Mutating an antibody Fv against antibiotic biosynthesis monooxygenase

The target is antibiotic biosynthesis monooxygenase from Pseudomonadota, possibly a single domain of it: MYVVIFRARVRALDDEYSRVAARMRELALSYWPSEEAIRAWKSHPEHVLAQQAGRERWYASYSVEVAQITREYRVAC

The starting Fv has heavy (HC) and light (LC) chains, each numbered sequentially: VH: EVQLVESGGGLVQPGRSLRLSCTTSGFTSRNTYDSWFRQAPGKGLEWVGFILSLLSLSTAEYAAFVKGRFTISRDDSRSIAYLQMTSLKPEDTAVYYCSRSSFFKPGSPYWGQGTLVTVSS VL: DILMTQTPLSLSVTPGQPASISCKSSQSLLNDDGYTFLYWYLQKPGQSPQLLIYEVSNRASGVPERFSGSGSGTDFTLKIRRVEAEDVGVYYCMQWVTISQTFGQGTKVEIK

The predicted pose of the binder on its target:
């Protein structure tokens, strides 16, 4: 199981930005069965669209980390 | 359980406007793309457009036949996606479906049951 | 836009027999990174469409193993190894290599 960790700082200048202006820093996590699944997804048109919008309009900066989950447990309280 | 319910369909005259709603429950609004498809009576499926939402930022894309007549938007606080249709034509008559997928899981879309839009004088 | 052409447009099948549906695209669906975003949908009578196959050959969640997809470039095939009564409906191929999504005309599968 792999996790993709996306962090970004949001720009203040997009006309659509006002709907999301309250969030100056963004974090998204996604979980994948393999690195091949991540690579295929990165080339999919909606991901390419999101990446282009992020670079050109949405984000001042961003980072992506890919990590393998080696252990997990859950607690119900 | 995940449910998508389209609403707002009906009979409208050519040149008029109509707003369709897709109400989502049991599924997070974050990091999704919401698609609209349509199917004219007795015809095949046709993609209308989608809105991609990553965190709280969004962007929309449309089929060429829309030509600035349709707009897709979302209200995440209400878990509703909208299809605003303007300058409606008889050829826009169709059952309209909404569909939602996780941005991270393309093999598992959810579909509504559709809403009929009839454009006729 | 990329045109998608299905053959046959209609297919009558005896239960338990195989079925095969062809989908041809007007241009290669192979993207610059070596992936092919070709999909198959089923619309059962009176129902909304459901995804069967994504990225040429991957079965969507809950799709029986009797369904398989194959092909490359411009030529793609959906096979049903043993058709069952619940498999009736209209099958569509769809490409999503560019932002614009386009469907084939559909193949109606019936039991005879």
């Amino acid at each position: 199981m792999y996790v993709v960790i996306f962090r970004a700082r949001v720009r203040a200048l997009d006309d659509e930005y006002s709907r999301v202006a309250a969030r100056m820093r963004e974090l998204a996590l996604s979980y994948w069965p393999s690195e091949e699944a991540i690579r295929a997804w990165k080339s999919h048109p909606e991901h390419v669209l999101a990446q282009q919008a992020g670079r050109e309009r949405w984000y001042a900066s961003y980072s992506v980390e890919v990590a393998q989950i080696t252990r997990e447990y859950r607690v119900a309280c | 359980e995940v449910q998508l319910v389209e609403s707002g369909g009906g009979l409208v005259q050519p040149g008029r406007s109509l707003r369709l709603s897709c109400t989502t429950s049991g599924f997070t609004s974050r990091n999704t793309y919401d698609s609209w498809f349509r199917q004219a009576p007795g015809k095949g499926l046709e993609w209308v457009g989608f809105i991609l939402s990553l965190l709280s930022l969004s962007t929309a894309e449309y089929a060429a036949f829309v030509k600035g007549r349709f707009t897709i938007s979302r209200d995440d606080s209400r878990s509703i996606a909208y299809l605003q249709m303007t300058s409606l034509k008889p050829e826009d008559t169709a059952v309209y479906y909404c569909s939602r997928s996780s941005f991270f899981k393309p093999g598992s879309p959810y579909w509504g049951q559709g809403t009929l839009v009839t454009v006729s004088s | 836009d990329i045109l998608m052409t299905q053959t046959p447009l209609s297919l009558s099948v005896t239960p338990g027999q195989p079925a095969s549906i062809s989908c041809k695209s007007s241009q290669s669906l192979l993207n610059d990174d070596g992936y092919t975003f070709l999909y198959w949908y089923l619309q059962k009578p009176g129902q909304s469409p459901q995804l069967l196959i994504y990225e040429v050959s991957n079965r969507a969640s809950g799709v029986p193993e009797r369904f398989s997809g194959s092909g490359s470039g411009t030529d793609f095939t959906l096979k049903i190894r043993r058709v069952e009564a619940e498999d009736v409906g209209v099958y569509y191929c769809m490409q999503w290599v560019t932002i614009s999504q386009t469907f084939g005309q559909g193949t109606k599968v019936e039991i005879k």

Every structure and outcome here is a computer prediction, and none has been tested experimentally.

Is the design with HC L57V, HC F104Y and LC V97Y worth pursuing for binding? No, it is predicted to bind far more weakly than the reference, which is the starting Fv. In the reference, HC L57 in CDR-H2 lies against target V10, W58 and Y59, HC F104 in CDR-H3 meets target S30 and W32, and LC V97 grazes target P45. Shortening the first side chain or enlarging the others could spoil the fit, but without a reliable model of the new complex, the cause stays open.

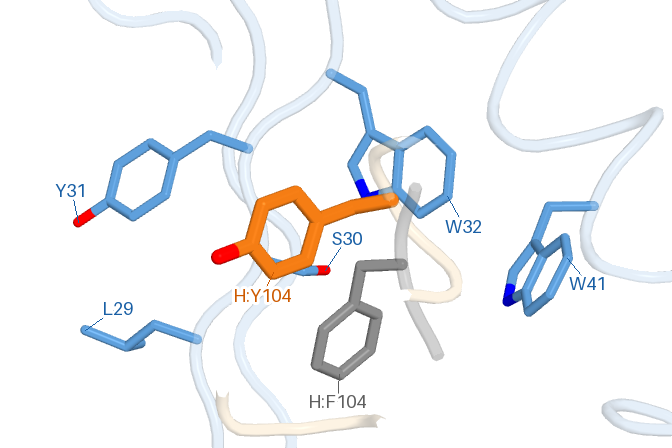
HC F104Y near target S30, W32 and W41, overlaid on the earlier pose, with the old side chain gray, the new one orange and target residues blue. Here and below, any dashes link polar atoms that lie close in one sampled model; a bond that most other predictions lack is treated as absent in the text.

True or false: do HC L52I, HC F104N and LC D33I together leave binding nearly unchanged? False; predicted binding deteriorates. HC L52 in CDR-H2 normally contacts target A50, and LC D33 in CDR-L1 contacts target S43. Trading the ring of HC F104 for a small polar amide may cost packing against the target's strands, although the mutant's placement is uncertain and any of the three could be responsible.

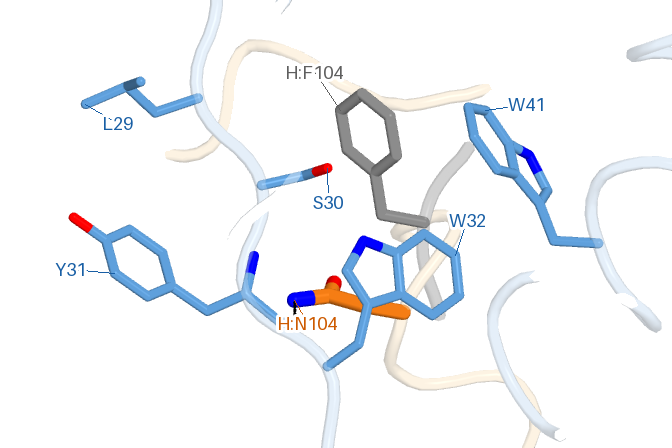
HC F104N with target S30, W32 and W41.

How does the design with HC L54G, HC L57Y and LC F37L bind compared with the reference? It is expected to bind much more weakly. Both CDR-H2 leucines rest on target W58, while LC F37 in CDR-L1 covers target S43, H44 and P45. The mutations remove one side chain, enlarge another and shrink the third, plausibly disturbing two patches at once. No dependable pose is available to check this.

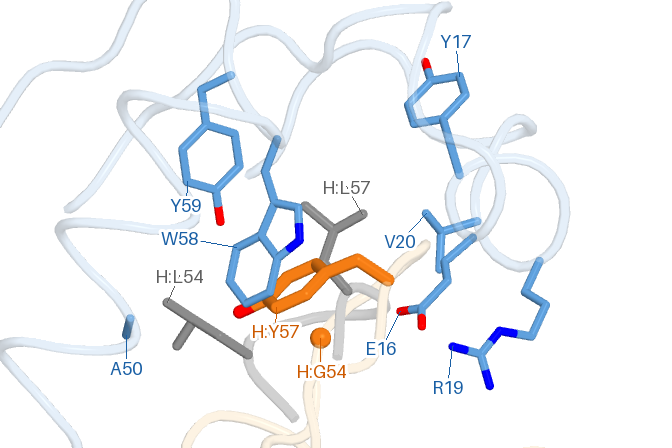
HC L57Y and L54G overlaid on the earlier pose, near target A50, W58 and Y59.

Is the effect of LC N31H on affinity positive, negative or null? Strongly negative, by prediction. LC N31 in CDR-L1 hydrogen-bonds to target S43, on a helix. Histidine can form hydrogen bonds too, but its ring is bulkier and holds its polar atoms differently. The mutant cannot be placed with confidence, yet so large a loss from one mutation suggests that this spot needs asparagine's size and geometry.

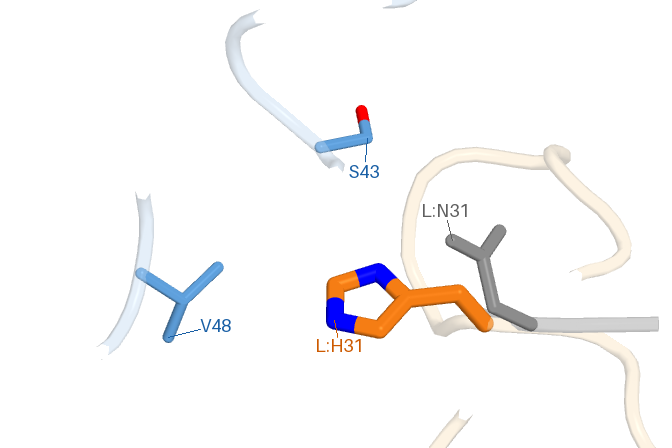
LC N31H with target S43 and V48.

Is HC S58W worth pursuing for binding? No, modelled binding is weaker. HC S58 in CDR-H2 only brushes target W58. A tryptophan offers much more surface, but it may find no room here or may distort the loop. The predicted complex is too uncertain to tell.

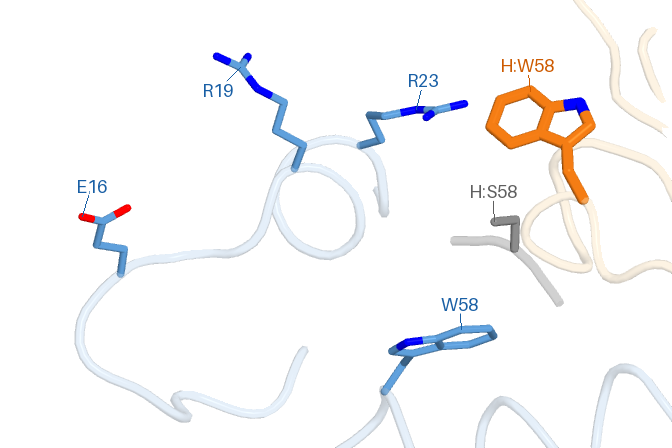
HC S58W with target R19, R23 and W58.

True or false: does HC S56F change binding very little? False; computed binding declines. HC S56, also in CDR-H2, makes only glancing contact with target E26. Phenylalanine adds bulk and removes a hydroxyl near that acidic residue, which may be a poor trade, though there is no trustworthy structure to show it.

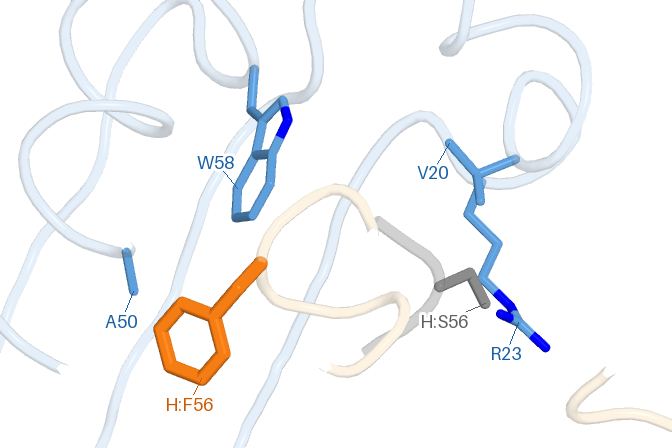
HC S56F overlaid on the earlier pose, near target V20, R23 and W58.

How does LC D33S bind compared with the reference? It is predicted to bind about equally, so the reference stays. The aspartate sits against target S43, whereas the shorter serine hardly reaches it. Neither this contact nor the negative charge seems to contribute much.

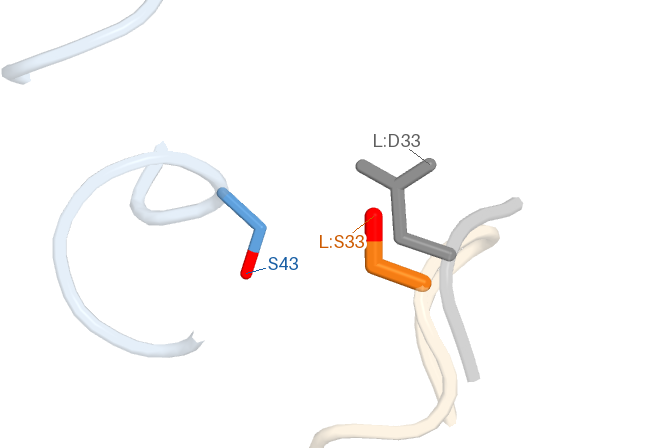
LC D33S beside target S43.

Is the combined effect of HC L55E, HC S58V and LC T98F on affinity positive, negative or null? The predicted effect is negative and large. HC L55 in CDR-H2 nestles against target F6 and E26, so a glutamate would bring negative charge next to an aromatic ring and another acid. That is a plausible cause, but the binding mode is unresolved, and the other mutations also alter positions at the edge of the interface, by target W58 and P45.

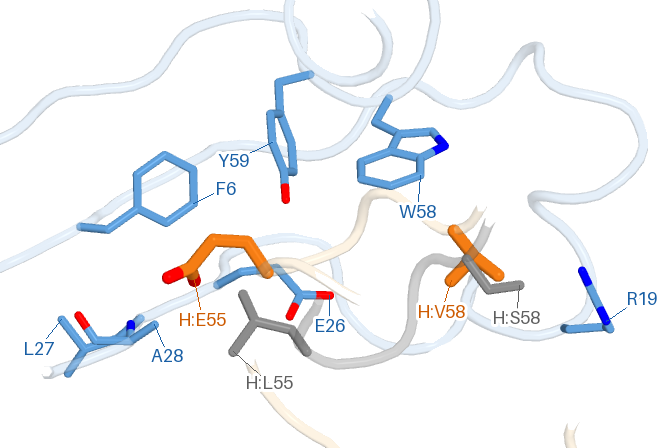
HC L55E and S58V overlaid on the earlier pose, near target F6, E26 and W58.

Is the design with HC L57M, HC G107R and LC Y35F worth pursuing for binding? Yes, it is predicted to bind better, and it becomes the reference with all three mutations. HC R107 in CDR-H3 reaches target H44 and forms a salt bridge with target E46, where glycine had no steady contact. LC F35 in CDR-L1 stays on target E36, R39 and A40, while giving up the tyrosine's hydrogen bond to E36 and its contact with S43. HC M57 keeps target W58 but slips off V10 and Y59. Elsewhere, LC I99 gains target E46 and HC T59 loses its hydrogen bond to target R57. With gains and losses mixed, no one mutation can take the credit.

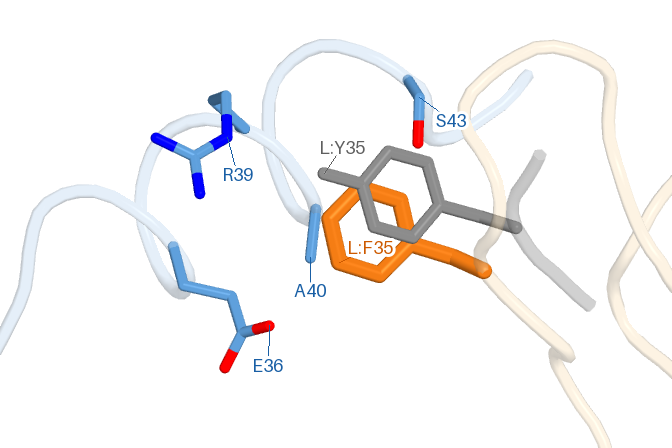
LC Y35F with target E36, R39, A40 and S43.

True or false: does HC L55F make little difference to binding? False; predicted binding improves, and this design becomes the reference. In the previous reference, the leucine meets target F6, E26 and Y59. Phenylalanine keeps these contacts and adds target A28, probably because its broad ring covers more of the strand surface. HC M57 also regains target Y59, and HC P106 settles on target W32. HC R107 loses its contact with target H44 and its salt bridge, so the improved design apparently does not depend on that charge pair.

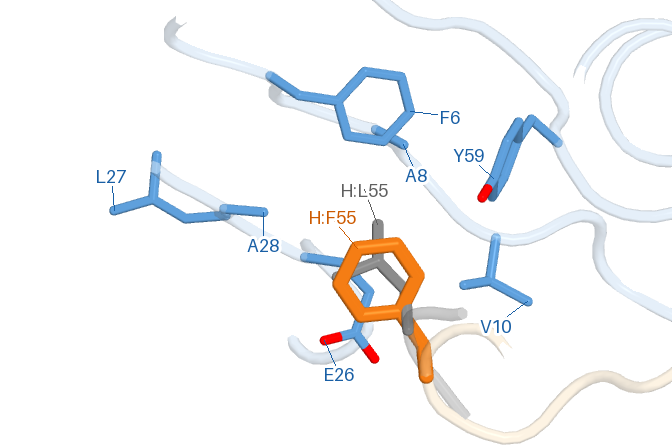
HC L55F with target F6, E26, A28 and Y59.

How does LC V97L bind compared with the reference? Its expected binding is much the same, and the mutation is not kept. Valine and leucine at this CDR-L3 position both just skim target P45, so the extra carbon seems to find nothing useful to cover.

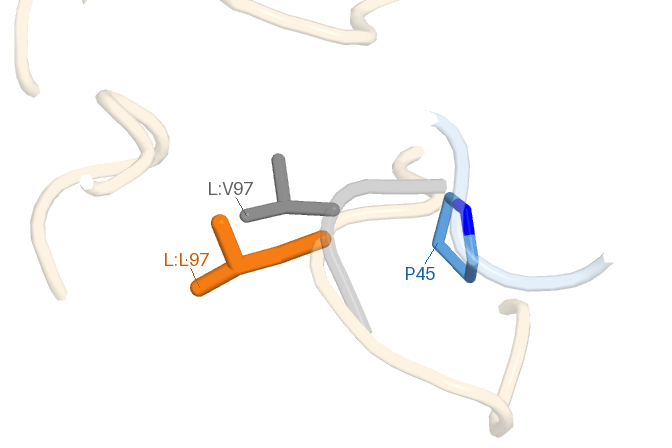
LC V97L beside target P45.

Is the effect of HC L52Y, HC P106A and LC F37T on affinity positive, negative or null? Sharply negative in the prediction. In the reference, HC L52 meets target A50, HC P106 meets target W32, and LC F37 spans target A40, S43, H44 and P45. Tyrosine could crowd the first site, alanine could loosen CDR-H3, and threonine offers far less surface than a ring. These remain guesses, since no convincing pose emerges.

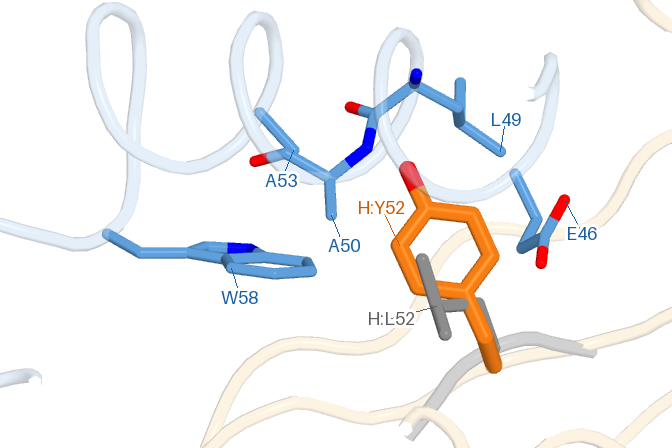
HC L52Y overlaid on the earlier pose, near target L49, A50 and A53.

Is the design with HC M57I, HC T59I and LC W96S worth pursuing for binding? No, it is computed to bind worse. HC I57 touches target A53 and W58, losing the methionine's reach to V10 and Y59. HC I59 keeps target L49 and adds A53, but leaves W58 and cannot make the hydrogen bond to target R57 that threonine has in the current reference. In CDR-L3, LC S96 hydrogen-bonds to target H44, replacing a tryptophan that covered H44, P45 and E46. New contacts elsewhere, including a hydrogen bond from HC Y33 to the target E46 backbone, apparently cannot offset these losses.

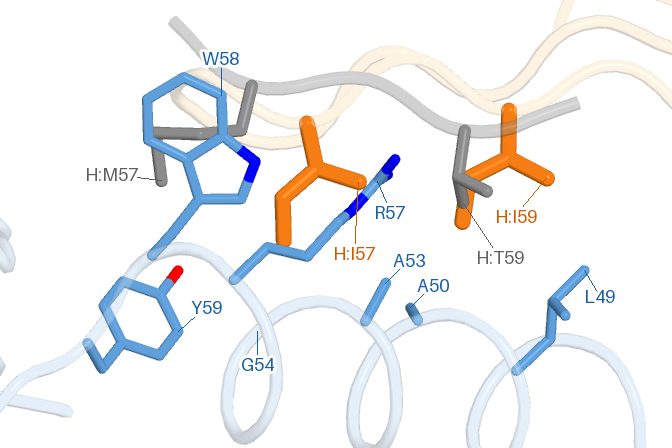
HC M57I and T59I with target L49, A53, R57, W58 and Y59.

True or false: do HC F55L, HC M57G and LC T36N hardly affect binding? False; modelled binding weakens. HC L55 now only grazes target M24 and E26, and HC G57 scarcely reaches target W58, so most of their packing is gone. HC S56 gains a hydrogen bond to target E26, while LC Y39 loses one to target H44. LC position 36 has no stable contact with either side chain. The shrunken CDR-H2 residues are the likeliest cause, consistent with the earlier advantage of phenylalanine over leucine at HC 55.

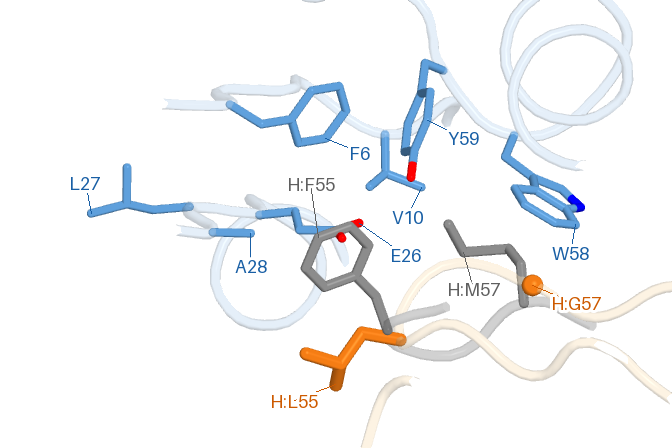
HC F55L and M57G with target F6, V10, E26, W58 and Y59.

How does HC L52F bind compared with the reference? It is predicted to bind more weakly. The ring contacts target A50 just as leucine does and gains no new partner, while HC F103 loses contact with target E46. The added bulk may nudge CDR-H3, though the contacts explain little. Isoleucine and tyrosine here also appeared in weaker designs, but only alongside other mutations.

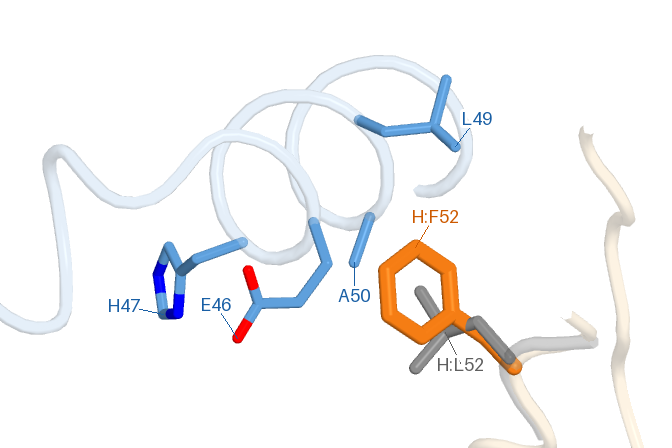
HC L52F with target E46, H47, L49 and A50.

The best design overall carries HC L55F, HC L57M, HC G107R and LC Y35F. It is predicted to bind far better than the starting Fv, with moderate confidence in the modelled interface. Its sequence is: VH: EVQLVESGGGLVQPGRSLRLSCTTSGFTSRNTYDSWFRQAPGKGLEWVGFILSLFSMSTAEYAAFVKGRFTISRDDSRSIAYLQMTSLKPEDTAVYYCSRSSFFKPRSPYWGQGTLVTVSS VL: DILMTQTPLSLSVTPGQPASISCKSSQSLLNDDGFTFLYWYLQKPGQSPQLLIYEVSNRASGVPERFSGSGSGTDFTLKIRRVEAEDVGVYYCMQWVTISQTFGQGTKVEIK

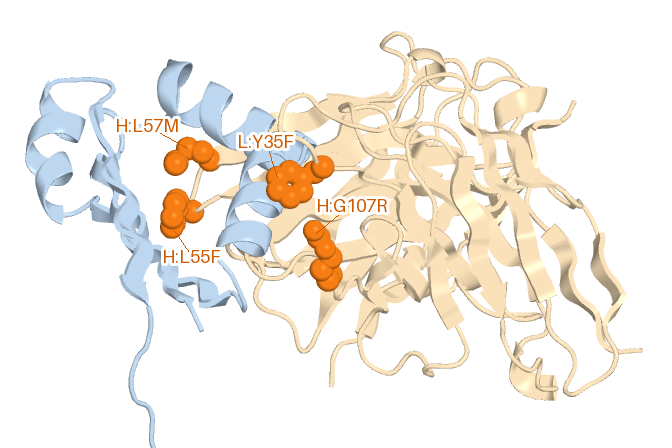
The whole final complex, with the target pale blue, the binder pale orange and side chains that differ from the start as orange spheres.

For this target, the predictions favor nonpolar packing from CDR-H2: phenylalanine at HC 55 against target F6, E26, A28 and Y59, and leucine at HC 52 against target A50. Both preferences rest on single mutations. The best design also surrounds target W58 with HC L54, M57 and T59, and places HC F103 against target W41, E46, H47 and A50, with HC F104 on target A28, S30 and W41. From the light chain, aromatic F35, F37 and W96 cover the target between E36 and E46, although none is tested alone.

Among polar contacts, the predictions most clearly favor keeping LC N31 for its hydrogen bond to target S43; LC Y39 and HC T59 supply others to target H44 and R57. LC 33 tolerates serine and LC 97 tolerates leucine, without gain. The changes to avoid are histidine at LC 31, large rings at HC 52, 56 and 58 and, less certainly, an acid at HC 55 or smaller replacements for the main packing residues.